The binder covered a largely helical surface on an anti-sigma factor antagonist from Sphingobacteriales bacterium UPWRP_1, where a patch of leucine, valine and isoleucine side chains was bordered by polar residues. Every structure and every verdict on binding described here came from computational prediction, not from measurement.

Target sequence: MQLQLKNLNNTTALMHLHGSLIEQYHLPDVLTKVASNTTPQTINFIIDLQHITGINSSGLNLLLQVLTKTRNAGGETILINLPPTLHNLLIVTKLNSIFTIAHSLEQAIEMLGQTTHIQ

Starting design, a 73-residue minibinder: MNFSIEDLKKFLRNFIEYLIEDEGVDPYELRDAFKPFREVEKSDDEDDGTIEEILELFSRLVELFPRRWRRRR

The predicted pose of the binder on its target:
């Protein structure tokens, strides 16, 4: 699984996840990359799932731990570009009521009430 | 991509642990879910009844969560 982080502004990071979320229980390594590429001011995460090809229980646990991190900081986690099977899983488990889901990066930024400054 | 019933059981366990460890939910508040959860974990059945029980447990656990995931102002 590959992870790319980009800071959109002082408070919001965009995370791109590629491939299978967690094939070999490498969740701590992913969380370490998140922690080392963010600051205490990074309270919002937008997670782009367009290129995810596989997910398991450990992958869903990653999403929950990011959610906790952002909520504890007073921010939000927004999921974008969900594959249909993942979206359906969230619906049938009612987890769609916990996660904020947007259709695009632009919608996610609007939901956060932020103006994006291009630098 | 498909979730097996075994993956759902593991996620259910992870979600319960998440509520306790990361959200600070008192295990006593989860007591009504523990017995059905243990029964689901022991079951090797993949029938609709077992799937429905897993989904009901998720629904009960999610109801404990809504106020705690809202952004504080």

The starting design met the target through its N-terminal loop and helices 1 and 3. In the loop, Met1 lay along target Ile52 to Ile55 and Pro83, with a backbone hydrogen bond to Thr85, while Phe3 rested on target Ile55 and Leu89. Helix 1 set Phe11 against target Ser57 and Leu60, Phe15 against Leu64, Leu95 and Ile98, and Tyr18 against Leu64. Binder Tyr18 and Glu23 both hydrogen-bonded to target Thr68. From helix 3, Leu55, Phe58, Val62, Phe65 and Trp69 formed a nonpolar stripe running from target Val92 past Ile98 to Arg71.

The first mutant combined p.Asp22Glu, p.Leu55Asp and p.Arg71Met, and it underperformed the starting design in silico by a wide margin. Binder Asp22, in helix 1, had only grazed target Gln65 and Thr68. In helix 3, Leu55 had rested on target Val92, and the binder's own Arg71 had no consistent partner. The mutant could not be placed reliably on the target. A carboxylate facing a valine was a plausible cause, since it would shed water without gaining a polar partner, but the three replacements were not separated.

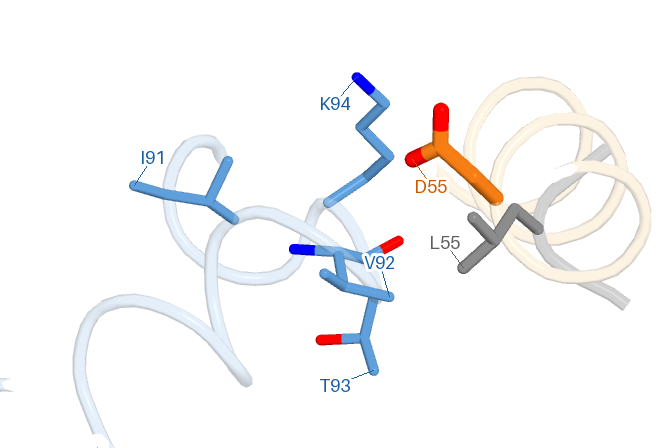
The p.Leu55Asp replacement near target Val92 and Thr93, with the old side chain in gray, the new one in orange and target residues in blue. These views use one predicted model apiece and draw its polar contacts as dashes; the discussion ignores those that don't recur across predictions.

Together, p.Leu55Ala, p.Phe65Lys and p.Arg71Phe were computed to be strongly unfavorable. Binder Leu55 had covered target Val92 and Phe65 had lain against target Arg71 and Ile98, whereas binder position 71 had held no lasting contact. No dependable binding mode emerged. Alanine offered less nonpolar surface and lysine brought positive charge toward an arginine, so either could have contributed.

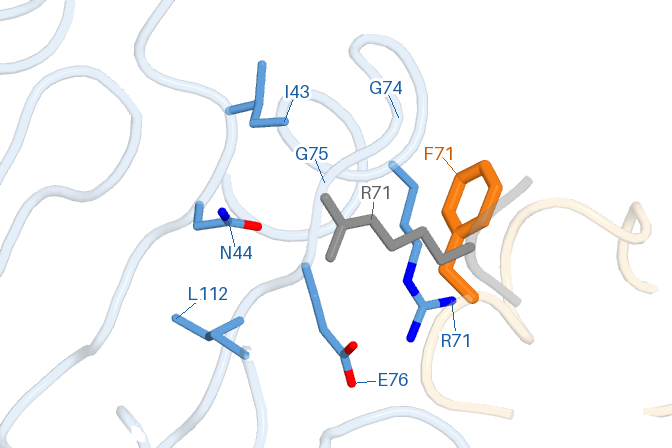
The p.Arg71Phe replacement in the binder, shown with target Arg71, Gly74, Gly75 and Glu76.

The single replacement p.Leu8Tyr, in helix 1, came out behind in the prediction. Leucine had just brushed target Leu89, and with tyrosine the binder's placement became uncertain. The larger ring may have been hard to accommodate in this background, though there were no reliable contacts to check that against.

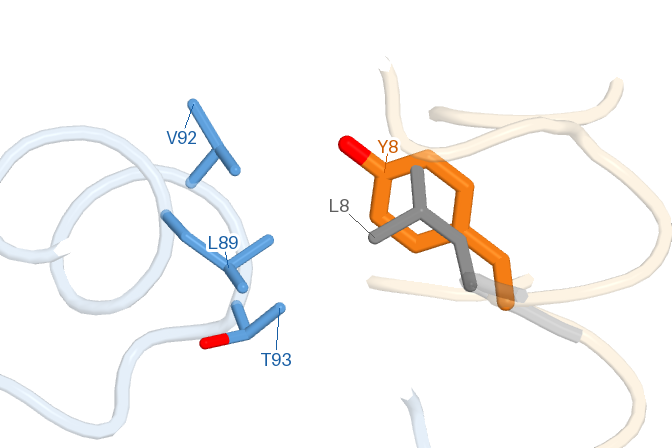
The p.Leu8Tyr replacement beside target Leu89, Val92 and Thr93.

A mutant carrying p.Phe58Leu, p.Ser59Gln and p.Phe65Tyr, all in helix 3, was predicted to impair binding severely. Originally, binder Phe58 had pressed on target Thr93, Ser59 had skimmed Thr93 and Lys94, and Phe65 had met Arg71 and Ile98. The new complex was too uncertain to interpret. Losing one ring and adding a hydroxyl to another may have disturbed a close fit, but no individual replacement could be blamed.

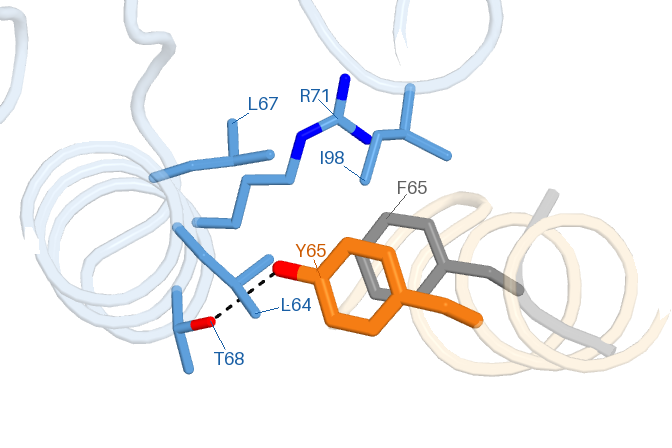
The p.Phe65Tyr replacement among target Leu64, Leu67, Thr68, Arg71 and Ile98.

On its own, p.Phe65Ser fell far behind in the prediction. The phenyl ring had spanned target Arg71 and Ile98, and the serine mutant found no convincing orientation. A ring can cover both an isoleucine and the aliphatic stem of an arginine, so the result suggested a need for nonpolar bulk that a short, polar side chain could not supply.

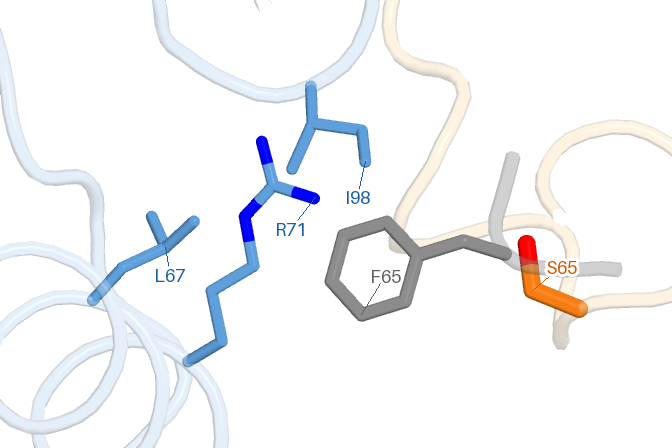
The p.Phe65Ser replacement facing target Leu67, Arg71 and Ile98.

Next, p.Phe58Thr was computed to be highly unfavorable. Binder Phe58 had leaned on target Thr93, but with threonine the binder had no well-defined position. Threonine probably fell short of the target surface, and its branching near the backbone also suits a helix poorly.

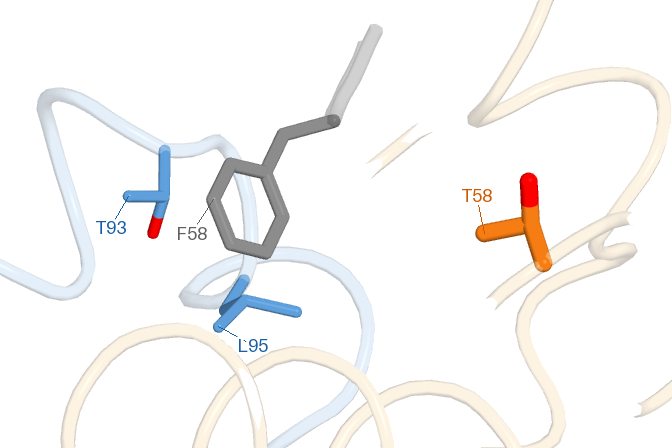
The p.Phe58Thr replacement near target Thr93 and Leu95, with the mutant laid onto the earlier design's pose.

At the same position, p.Phe58Trp underperformed heavily in silico. A complex in which phenylalanine met target Thr93 again gave way to an unreliable one. Because tryptophan is both large and aromatic, the site appeared to select for a particular size and shape. The starting design was still the best design so far.

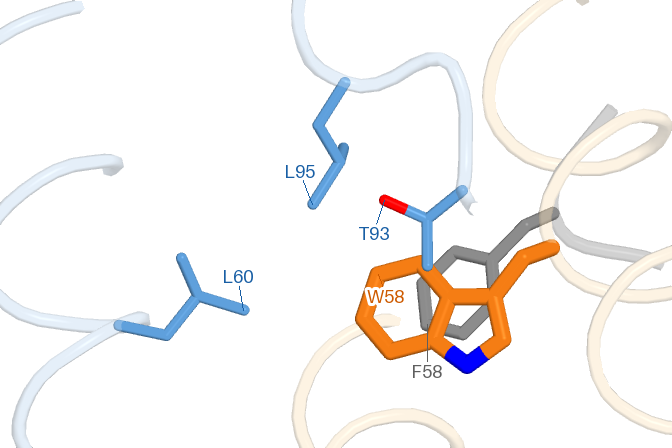
The p.Phe58Trp replacement next to target Leu60, Thr93 and Leu95.

The combination of p.Leu8Tyr, p.Lys10Glu and p.Pro66Lys was predicted to improve binding. Where leucine had scarcely reached target Leu89, Tyr8 now lay against Leu89 and Val92. Glu10, in helix 1, only brushed target Ser57, as lysine had. In helix 3, Pro66 had lacked a stable contact, but Lys66 settled against target Ser97 and Ile98. Elsewhere, binder Phe58 gained target Leu95 and Phe15 lost Ile98. Removing a proline may have steadied the helix, since proline lacks the amide hydrogen used in helical hydrogen bonds. Tyr8 alone had done worse, so any benefit from it depended on its companions, and credit could not be divided. All three were carried forward in the new best design so far.

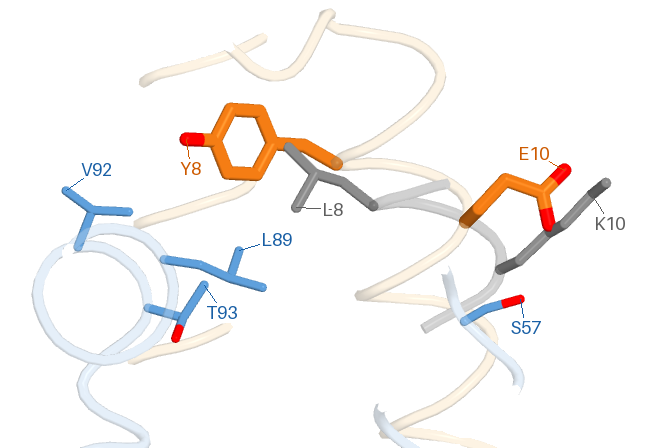
The p.Leu8Tyr and p.Lys10Glu replacements with target Ser57, Leu89, Val92 and Thr93.

Added to that design, p.Pro36Glu in helix 2 came out ahead in the prediction and was kept. Neither residue made a persistent contact with the target, so the interface did not explain the gain. Glutamate may simply have supported the binder's helix better than proline.

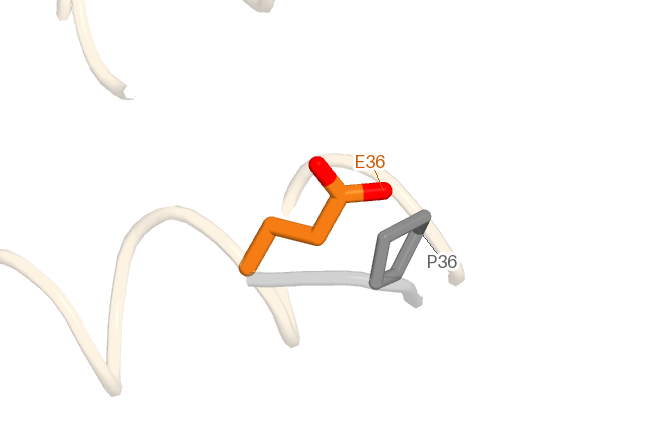
The p.Pro36Glu replacement, with the old binder laid onto the new pose and no target residue close enough to draw.

At the N-terminus, p.Met1Ser outperformed the best design so far in silico and was also retained. Methionine had by then been resting on target Gly54 and Thr85, whereas serine only grazed Thr85. The reduced contact did not account for the improvement, although a small polar residue might suit an exposed chain end better than a long, greasy one.

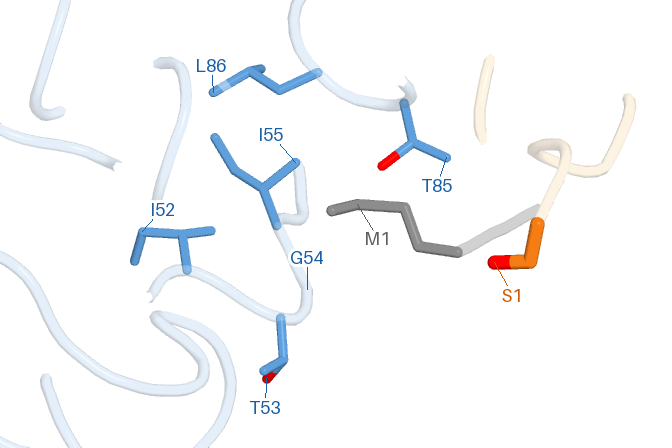
The p.Met1Ser replacement near target Gly54, Ile55 and Thr85.

In the same loop, p.Phe3Lys was computed to be unfavorable. Phenylalanine had covered target Ile55 and Leu89, but lysine kept no regular contact. Its charged tip presumably preferred water, leaving those hydrophobic residues without their partner.

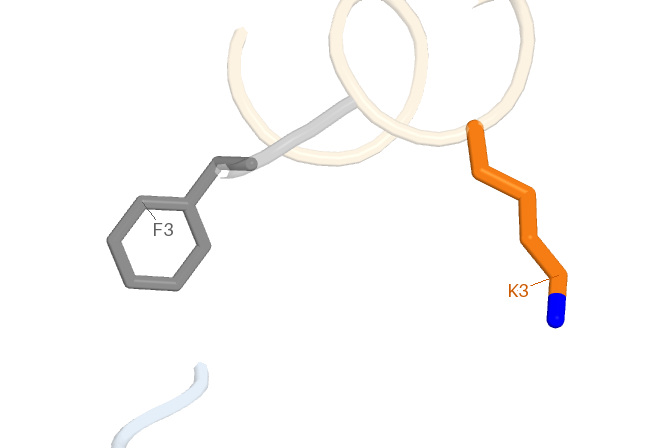
The p.Phe3Lys replacement, with the old binder laid onto the new pose and no target residue near enough to show.

With p.Lys66Ile, predicted binding was essentially unchanged. Lysine had touched target Ser97 and Ile98. Isoleucine kept only Ile98, while neighboring binder Phe65 regained contact with target Arg71. The tie suggested that positive charge was not essential here, in keeping with the idea that removing proline had mattered. Lys66 stayed.

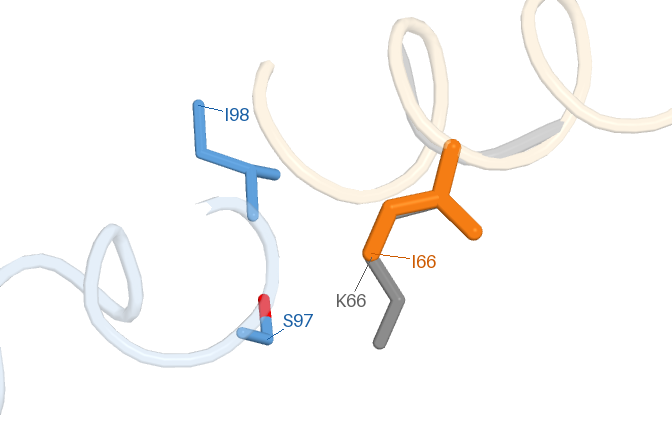
The p.Lys66Ile replacement beside target Ser97 and Ile98.

The helix 2 replacement p.Phe37Leu was neutral in silico and was not adopted. Neither side chain engaged the target consistently, and leucine apparently served as an adequate hydrophobic substitute. A hydrogen bond from binder Arg72 to target Asn72 disappeared without evident cost.

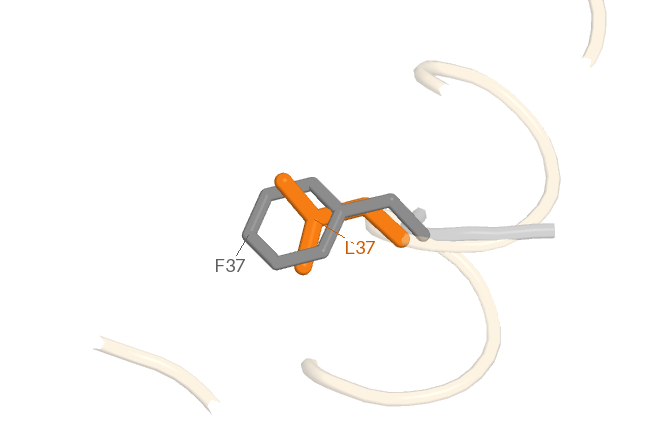
The p.Phe37Leu replacement, with no target residue close enough to be drawn.

In helix 1, p.Phe15Arg was predicted to impair binding greatly. Phenylalanine had bridged target Leu64 and Leu95; arginine retained only Leu64, and the binder shifted. Binder Tyr8 lost target Val92 and Phe11 lost Asn56 and Leu89, while Phe3 picked up Asn56, Ser57 and Leu60. The likely explanation was that a charged group could not be buried between leucines, and the interface rearranged around it.

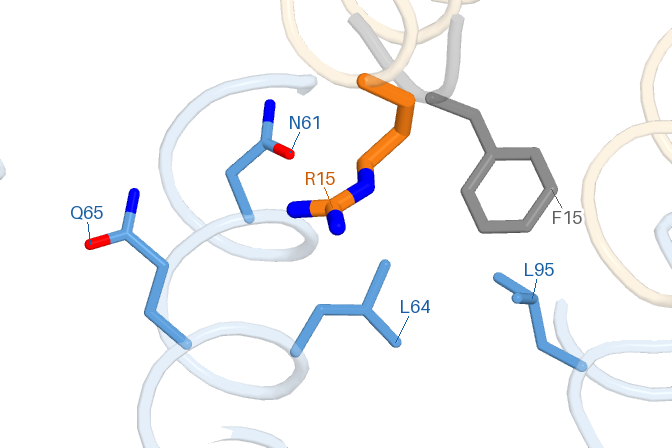
The p.Phe15Arg replacement among target Asn61, Leu64, Gln65 and Leu95.

For p.Glu10Ser, the prediction came out about level, and Glu10 remained. Serine turned a glancing contact with target Ser57 into a hydrogen bond, while the bond between binder Arg72 and target Asn72 was lost. The two may have offset each other, or both may have been worth little, as hydrogen bonds often are when they compete with water.

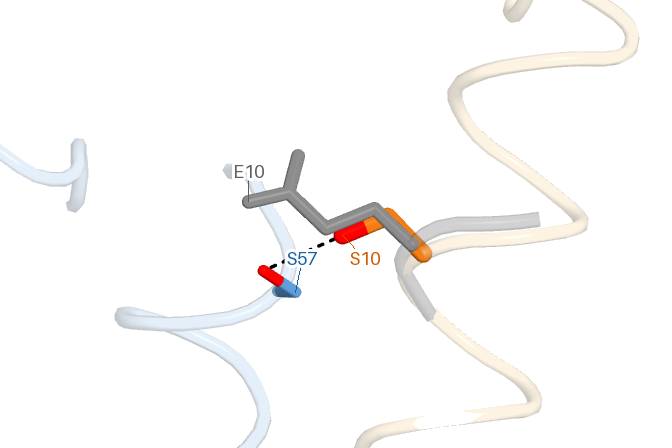
The p.Glu10Ser replacement next to target Ser57.

The p.Phe58Met mutant came out behind in the prediction. Methionine touched target Thr93 and Leu95 just as phenylalanine had, but binder Tyr8 lost target Leu89. A flexible chain could reach the same partners, yet probably filled the space less well than a rigid ring. Together with the threonine and tryptophan mutants, this pointed to a close fit for phenylalanine.

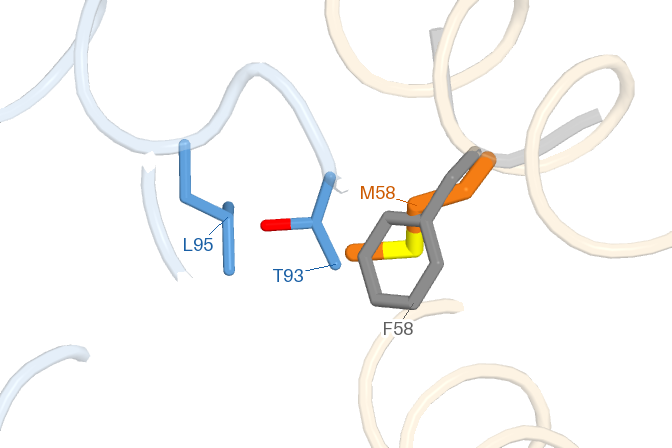
The p.Phe58Met replacement against target Thr93 and Leu95.

The best design overall therefore carried p.Met1Ser, p.Leu8Tyr, p.Lys10Glu, p.Pro36Glu and p.Pro66Lys. It far outperformed the starting design in silico, and its interface was predicted with confidence.

Final design: SNFSIEDYKEFLRNFIEYLIEDEGVDPYELRDAFKEFREVEKSDDEDDGTIEEILELFSRLVELFKRRWRRRR

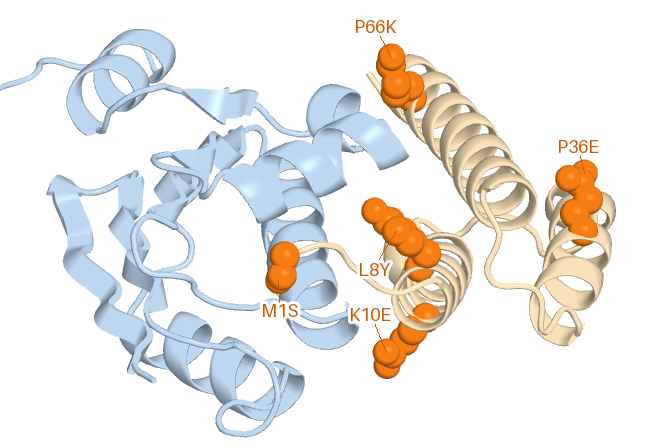
The whole final complex, with the target in pale blue, the binder in pale orange and side chains that differ from the start as orange spheres.

For this target, the predictions favored a hydrophobic, largely aromatic binding face. The clearest evidence supported binder Phe3 on target Ile55 and Leu89, Phe15 on Leu64 and Leu95, Phe58 on Thr93 and Leu95, and Phe65 on Ile98. Binder Phe11, Tyr18, Leu55, Val62 and Trp69 extended that face, though none was tested alone, and Tyr8 was favored only alongside Glu10 and Lys66. Around the edge, binder Asn14, Asp22 and Arg72 hydrogen-bonded to target Ser57, Gln65 and Asn72, respectively, and Tyr18 and Glu23 to Thr68.

The predictions also favored serine at binder position 1 and glutamate at 36, and accepted glutamate or serine at 10, phenylalanine or leucine at 37, and lysine or isoleucine at 66. They argued against proline in helix 2 and possibly helix 3, against charged or small polar side chains in place of the interface phenylalanines, and against anything smaller, bulkier or more flexible at position 58.